Designing a minibinder against a thioredoxin fold domain-containing protein from Feifania hominis

Target sequence: MIQTSARPVVIDFTCEHSAPCELLSPILETMSRDAAGRIGFYQINVERERELARKLSVTSIPTVMLYADGELVTKSVGYKPKDVLQDILYSELP

Starting minibinder: NESESEFWIFIYSNDSSVEFVIDMSTIKRLIRLLDNGDFKKLYKVIKEELEEQKDNFDVDVDDPEVFEELFQFFIDLLRVLRKILEQ

Folding the sequences together gives this model.
């Protein structure tokens, strides 16, 4: 049986050719290593996925979203340095 | 040409990240398999997607332990994407 409870999920909705998006990638990589598999970190390129961006109400890139138990818990719009992003995302984890 | 829409996924695990390209139609198919509990076919389709692109990876997706980790990360992502697409 697959696990009955999912780990929290962080998704960076990003693009390839934007300096703010490129600066955020190594921050997410570092946060992923620190989490050691307790939180899943993903990047999704939404440059060509306008329907997905509309459903998520993503109006600015990059946007990072945290999901826990299948529900959106918080989001962070725009580039943030690591300590700020951690505070935004982790303050909302149960 | 809707089939050319690209859905880039980066999965971060420990010391490596895996980038692969998968289209929205395949994501929707995987979500249907997850909803139906068809885990054998879900496993097979995800394995085929990873194997098709394995030359782009710095990790050995043929290693069963590596694949099982990536598969679980992928399942966790699919559950979130399912919720998003249902809205």
């Amino acid at each position: 049986m697959i696990q009955t409870s999912a780990r929290p999920v962080v998704i960076d909705f990003t693009c390839e050719h934007s300096a703010p998006c490129e600066l955020l990638s190594p921050i997410l990589e570092t946060m992923s290593r620190d989490a050691a598999g307790r939180i899943g970190f993903y990047q999704i390129n939404v440059e060509r996925e306008r329907e997905l961006a509309r459903k998520l109400s993503v109006t600015s890139i990059p946007t990072v979203m945290l999901y826990a138990d299948g529900e959106l818990v918080t989001k962070s719009v725009g580039y943030k340095p690591k300590d700020v992003l951690q505070d935004i995302l982790y303050s909302e984890l149960p | 040409n809707e089939s050319e829409s690209e859905f880039w996924i980066f999965i971060y695990s420990n010391d490596s990240s895996v980038e692969f390209v998968i289209d929205m139609s395949t994501i929707k198919r995987l979500i249907r398999l997850l909803d139906n509990g068809d885990f054998k076919k879900l496993y097979k389709v995800i394995k085929e997607e990873l194997e098709e692109q394995k030359d782009n990876f710095d990790v050995d997706v043929d290693d069963p332990e590596v694949f099982e980790e990536l598969f679980q990360f992928f399942i966790d992502l699919l559950r979130v994407l399912r919720k998003i697409l249902e809205q």

Every structure and binding outcome here comes from computation rather than experiment.

Binder Leu77, in the third helix, rests against target Ile11 and Tyr42. What is the net effect on binding of L77F? The prediction is a net loss. Phenylalanine keeps both partners and reaches target Ile44, but its rigid ring may fit this hydrophobic spot less comfortably than leucine.

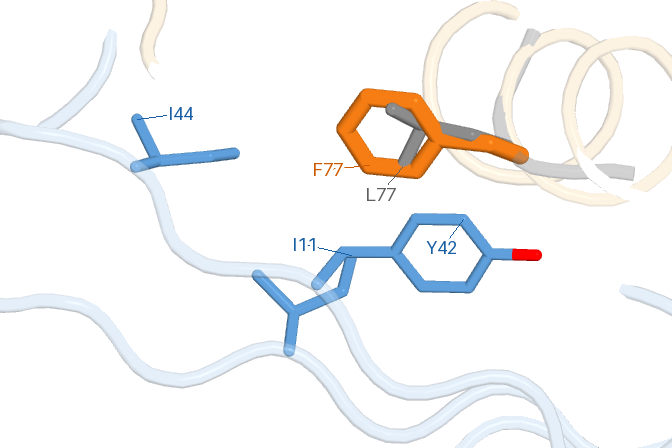
L77F beside target Ile11, Tyr42 and Ile44, with the old side chain gray, the new one orange and the target blue. Here and below, any dashes link polar atoms that lie close in one sampled model; the text counts only contacts that most of the models share.

On the binder's first strand, Tyr12 touches target Glu29, Ser32 and Phe41 and hydrogen-bonds to Gln43. What does Y12F do? It strengthens predicted binding, and this candidate becomes the current lead. The bond to Gln43 goes, but the ring now also lies against target Leu28, Tyr42 and Gln43, and the backbones pair at Phe41. Shedding the hydroxyl probably lets the ring settle more snugly.

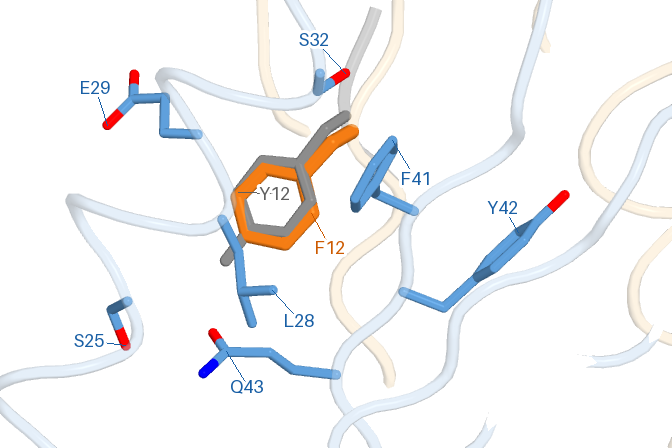
Y12F among target Leu28, Glu29, Ser32, Phe41, Tyr42 and Gln43.

Should we prioritize F73M, which replaces a third-helix ring touching target Arg7 and Tyr42? There is no particular reason to, as predicted binding is about unchanged. Methionine keeps the contact and backbone hydrogen bond with Tyr42. It loses Arg7, but a new salt bridge from binder Glu69 to that arginine may compensate.

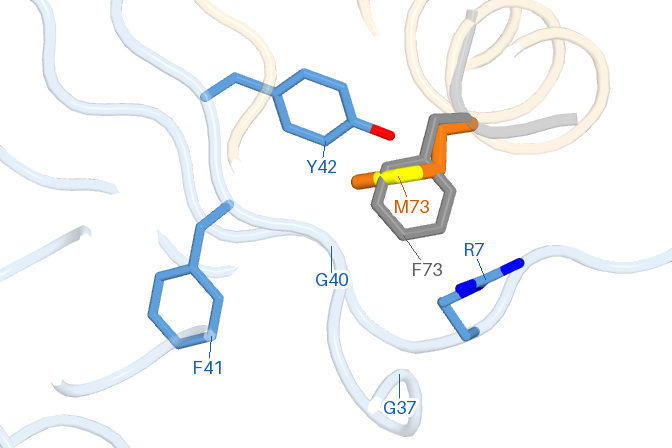
F73M near target Arg7 and Tyr42.

Late in the same helix, binder Leu85 leans on target Glu51 and Lys55, with a backbone hydrogen bond to the latter. Where does L85R leave us? With a net loss in computed binding. The hydrogen bond survives, but the packing goes and contacts along the binder's strand rearrange. A positive charge is probably a poor substitute for leucine beside a lysine.

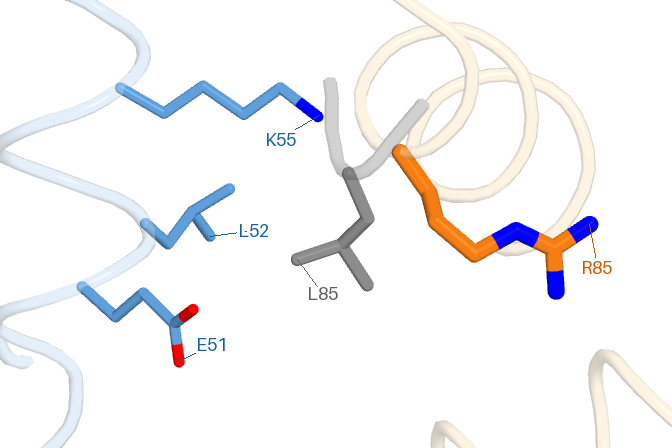
L85R near target Glu51, Leu52 and Lys55.

Binder Trp8 pairs its backbone with target Asn45, touches Thr14, Glu16, Gln43 and Asn45, and hydrogen-bonds to Glu16. What does W8H do? Modelled binding strengthens, and the mutation joins Y12F in the current lead. Histidine keeps the pairing and lies against Asn45 and target Glu49, while binder Phe7 moves onto target Leu52. A smaller, more polar ring may suit this polar stretch, even though it reaches less of the target.

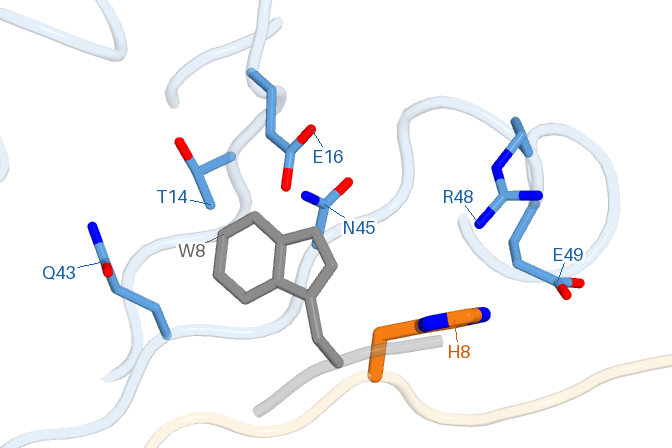
W8H with target Thr14, Glu16, Gln43, Asn45 and Glu49.

Binder Glu6 makes a backbone hydrogen bond to target Glu49, bringing like charges close, while third-helix Phe71 touches target Ile2. Is E6L+F71L worth prioritizing? Not especially, since predicted binding stays level. Leu6 keeps the hydrogen bond and Leu71 loses Ile2. Either both mutations matter little or their effects cancel.

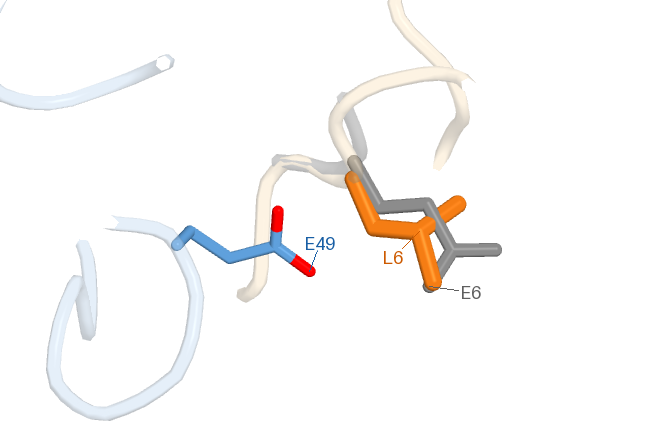
E6L beside target Glu49.

What is the net effect of E6K, which reverses that charge beside target Glu49? Essentially none is predicted. Lysine keeps the backbone hydrogen bond but forms no salt bridge with Glu49, suggesting that the repulsion costs little. A new salt bridge between binder Glu2 and target Lys55 brings no evident gain.

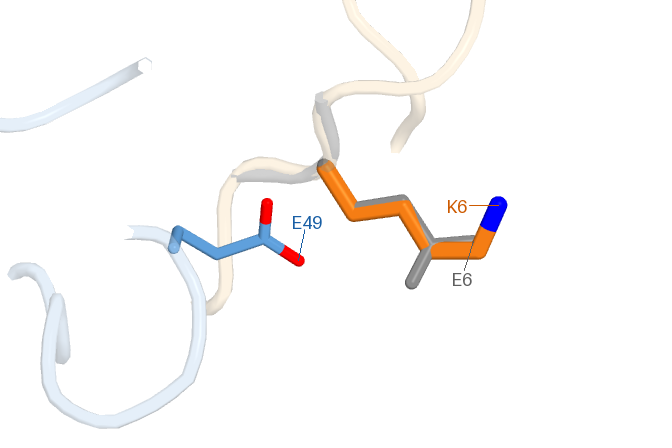
E6K beside target Glu49.

In the binder's second helix, Phe39 also touches target Ile2. What does F39L do? Nothing notable, as computed binding holds steady. Leucine makes no lasting contact, so this touch near the start of the target chain seems dispensable.

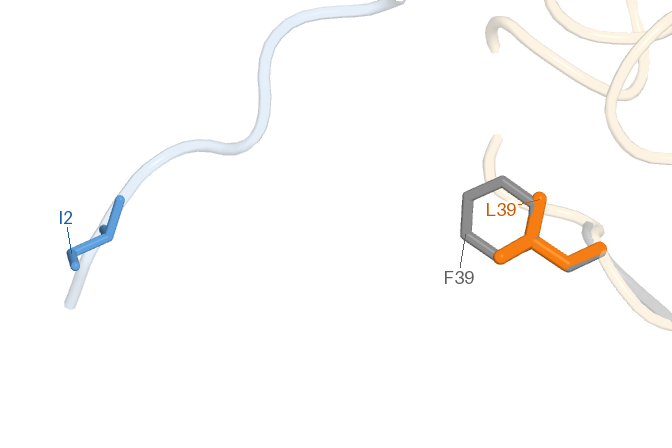
F39L near target Ile2.

In the binder's loops, Glu4 stays clear of the target and Asn14 only grazes target Arg33, Ala36 and Gly37. Should we favor E4D+N14Q? The predictions give no reason to, with binding about the same. Asp4 remains unengaged and the longer Gln14 rests on Ala36, apparently too peripheral a contact to matter.

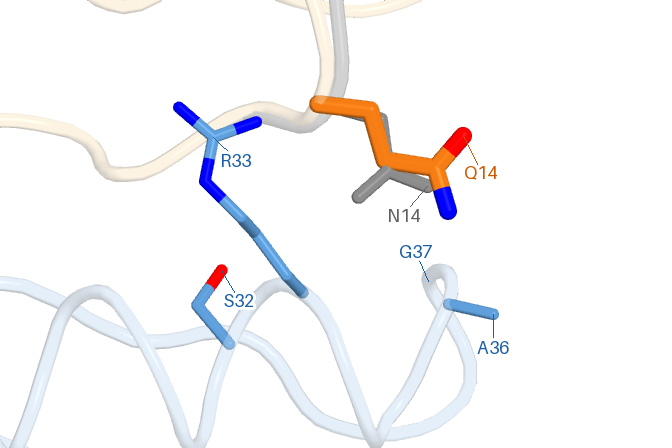
N14Q near target Arg33, Ala36 and Gly37.

Binder Asp76, in the third helix, forms a salt bridge with target Arg7. What is the net effect of D76V? A large loss in predicted binding. Valine touches target Val9, but the binder sits differently and its Phe12 loses target Leu28 and Ser32. The charge pair likely holds the helix in position, which a small hydrophobic contact cannot do.

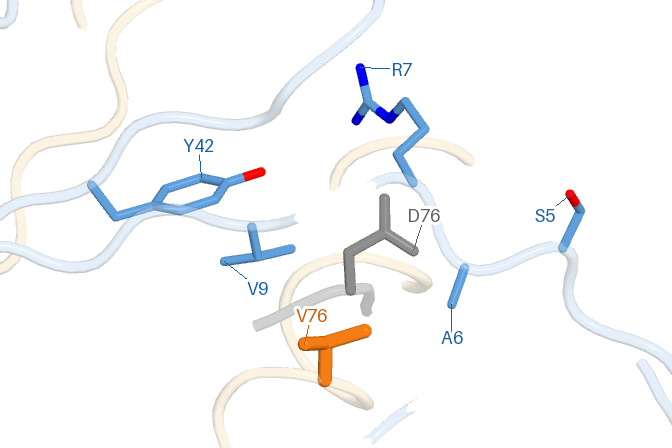
D76V with target Arg7, Val9 and Tyr42.

Binder Phe10 lies against target Gln43 and pairs backbones with it, while Ile84, in the third helix, touches target Leu56 and Tyr67. What does F10K+I84M do? It strengthens predicted binding, and both mutations enter the current lead. Lys10 retains only the backbone pairing. Met84 keeps isoleucine's partners and adds target Phe13 and Met65, and the salt bridge from binder Glu2 to target Lys55 appears. Flexible methionine plausibly fills the hydrophobic pocket better, but neither mutation is tested alone, so we cannot assign the credit.

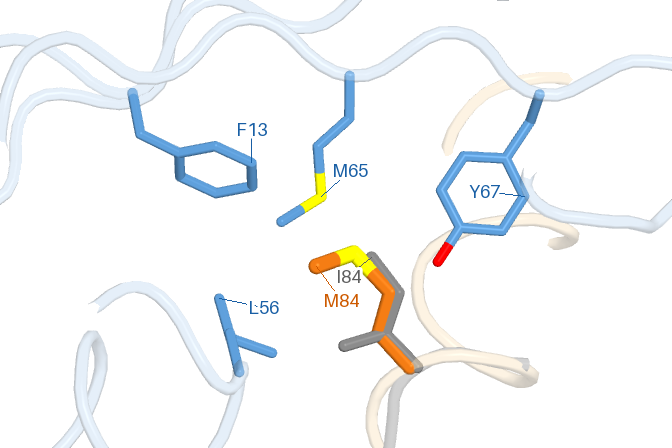
I84M among target Phe13, Leu56, Met65 and Tyr67.

Should we prioritize F71Y, adding a hydroxyl to the binder ring that touches target Ile2? There is no particular reason to, as modelled binding is level. Tyr71 and binder Phe39 both lose hold of Ile2, and the salt bridge to target Lys55 lapses. These contacts appear to contribute little.

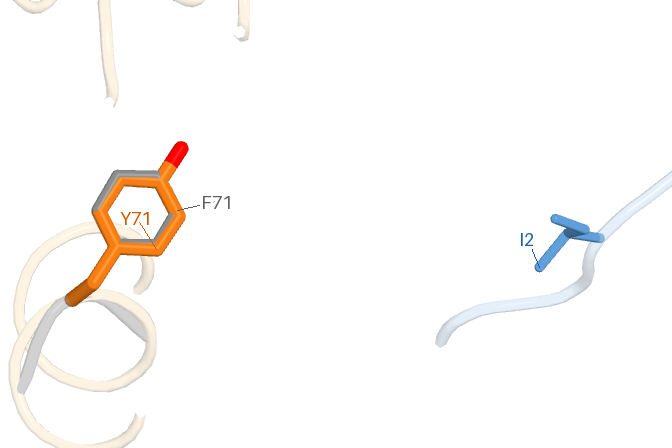
F71Y near target Ile2.

Back at binder Leu77, against target Ile11 and Tyr42, what is the net effect of L77Q? Predicted binding falls sharply, and the candidate cannot be placed on the target with any confidence. That leaves no contacts to interpret, but burying a polar amide here is probably costly. Together with the phenylalanine result, this suggests that both shape and hydrophobicity count.

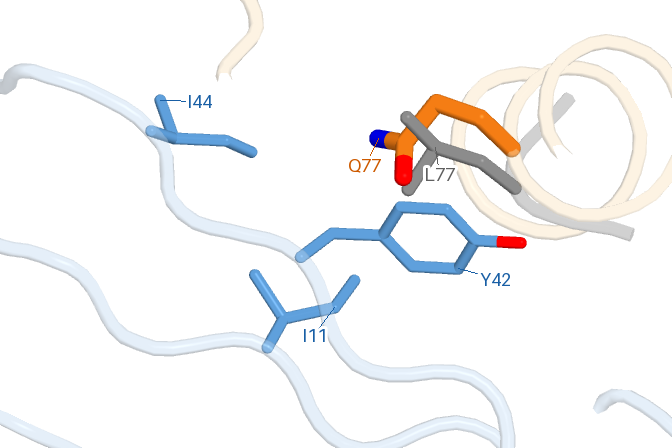
L77Q with target Ile11, Tyr42 and Ile44.

In the binder's third helix, Glu68 just brushes target Met1, and Ile75 has no lasting partner. What does E68W+I75Y do? Computed binding holds steady. Trp68 lies against Met1 and Tyr75 against target Ile2, while binder Val80 loses target Ile11. Extra aromatic contact at the tip of the target chain seems to buy little.

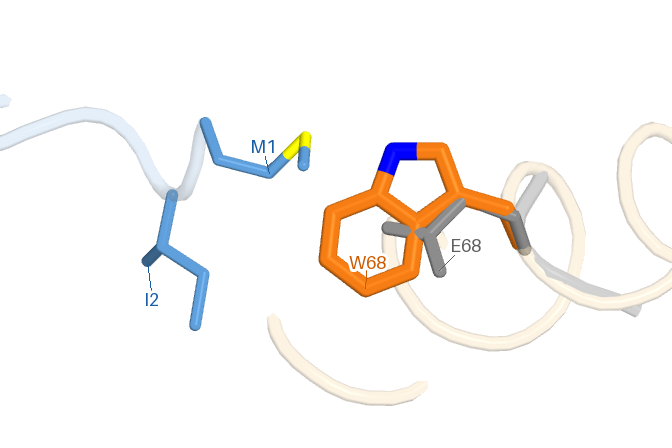
E68W near target Met1 and Ile2.

Binder Phe39 touches target Ile2, and third-helix Arg79 skims target Gln3 and Ala6. Does F39I+R79S deserve priority? Not on these predictions, which leave binding about unchanged. Neither new side chain engages the target, and binder Phe71 also lets go of Ile2, again suggesting that this edge carries little weight.

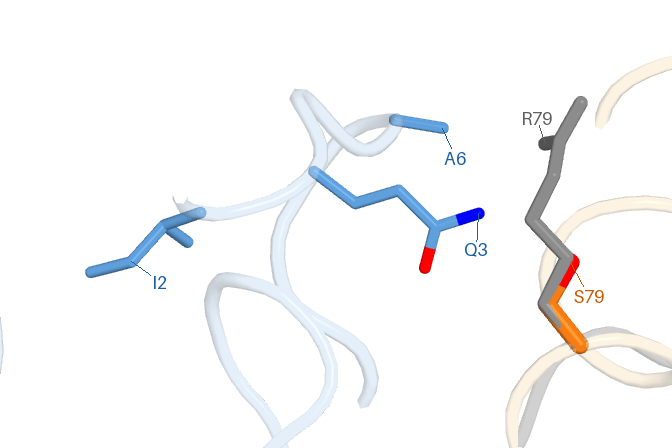
R79S near target Ile2, Gln3 and Ala6.

What is the net effect of I75F alone, where the binder's isoleucine has no regular contact? No real change is predicted. Like tyrosine, the ring reaches target Ile2 while binder Val80 loses target Ile11, perhaps an even trade.

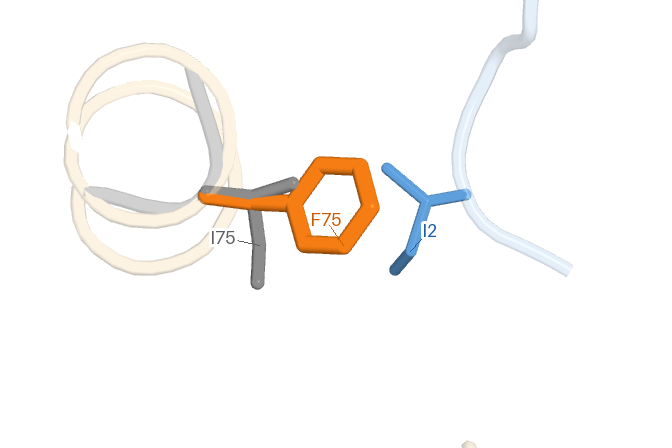
I75F near target Ile2.

What does E6N do at the binder position whose backbone hydrogen bond holds it near target Glu49? Nothing notable to predicted binding. That bond persists, binder His8 gains a hydrogen bond to Glu49, and the salt bridge to target Lys55 drops away. As with leucine and lysine, the side chain at position 6 seems to matter little.

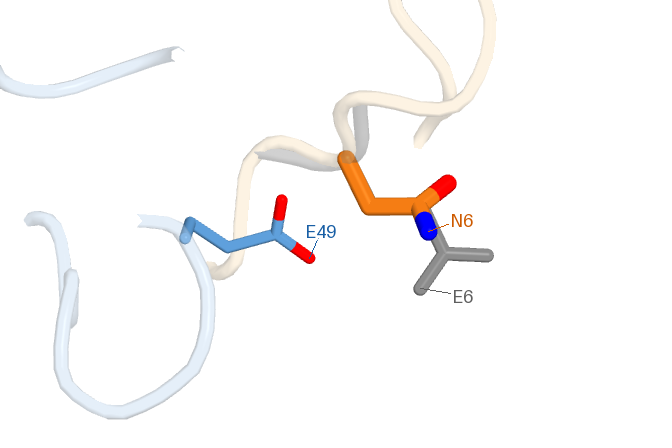
E6N beside target Glu49.

Should we prioritize I75V, which shortens the binder's unengaged isoleucine? There is no particular reason to, as modelled binding stays about the same. Valine only grazes target Ile2, consistent with a position that accepts large and small side chains alike.

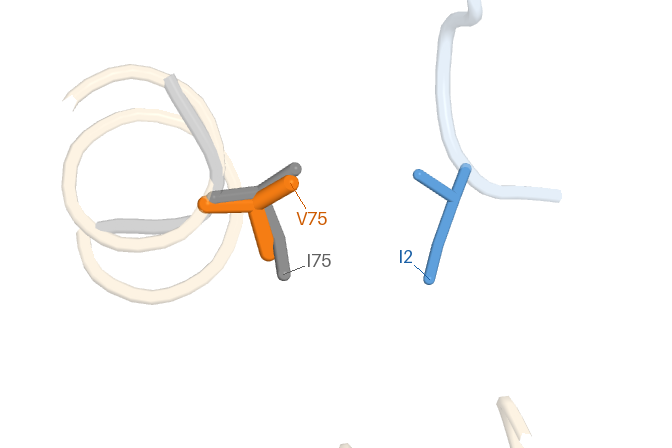
I75V near target Ile2.

The best design is therefore Y12F+W8H+F10K+I84M, with a confidently modelled interface and far better predicted binding than the start.

Final sequence: NESESEFHIKIFSNDSSVEFVIDMSTIKRLIRLLDNGDFKKLYKVIKEELEEQKDNFDVDVDDPEVFEELFQFFIDLLRVLRKMLEQ

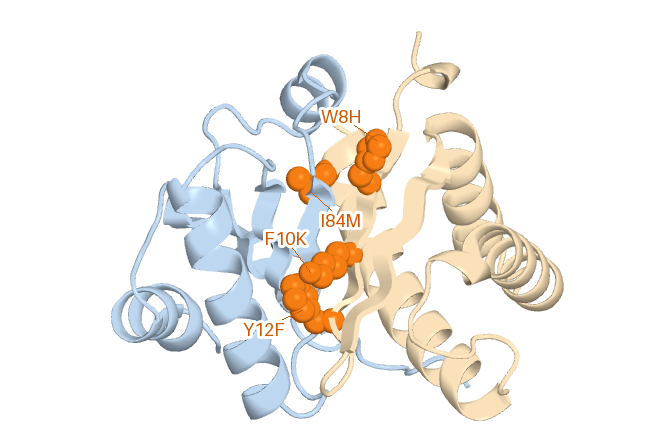
The final complex, with the target pale blue, the binder pale orange and the side chains that differ from the start as orange spheres.

So what does this target want? The predictions favor a binder strand whose positions 8, 10 and 12 pair backbones with target Asn45, Gln43 and Phe41. They prefer histidine to tryptophan at 8 and phenylalanine to tyrosine at 12. Alongside it they favor a helix with a hydrophobic face: leucine at 77 against target Ile11 and Tyr42, leucine at 85 beside the target helix bearing Lys55 and Leu56, and phenylalanine or methionine at 73. Methionine at 84, reaching toward target Phe13 and Met65, is favored in company with lysine at 10. Aspartate at 76 should stay paired with target Arg7.

The predictions argue against an aromatic ring or polar amide at binder position 77, arginine at 85 and, strongly, giving up the salt bridge at 76. They show little reward for changing position 6 or adding contacts with target Met1 and Ile2.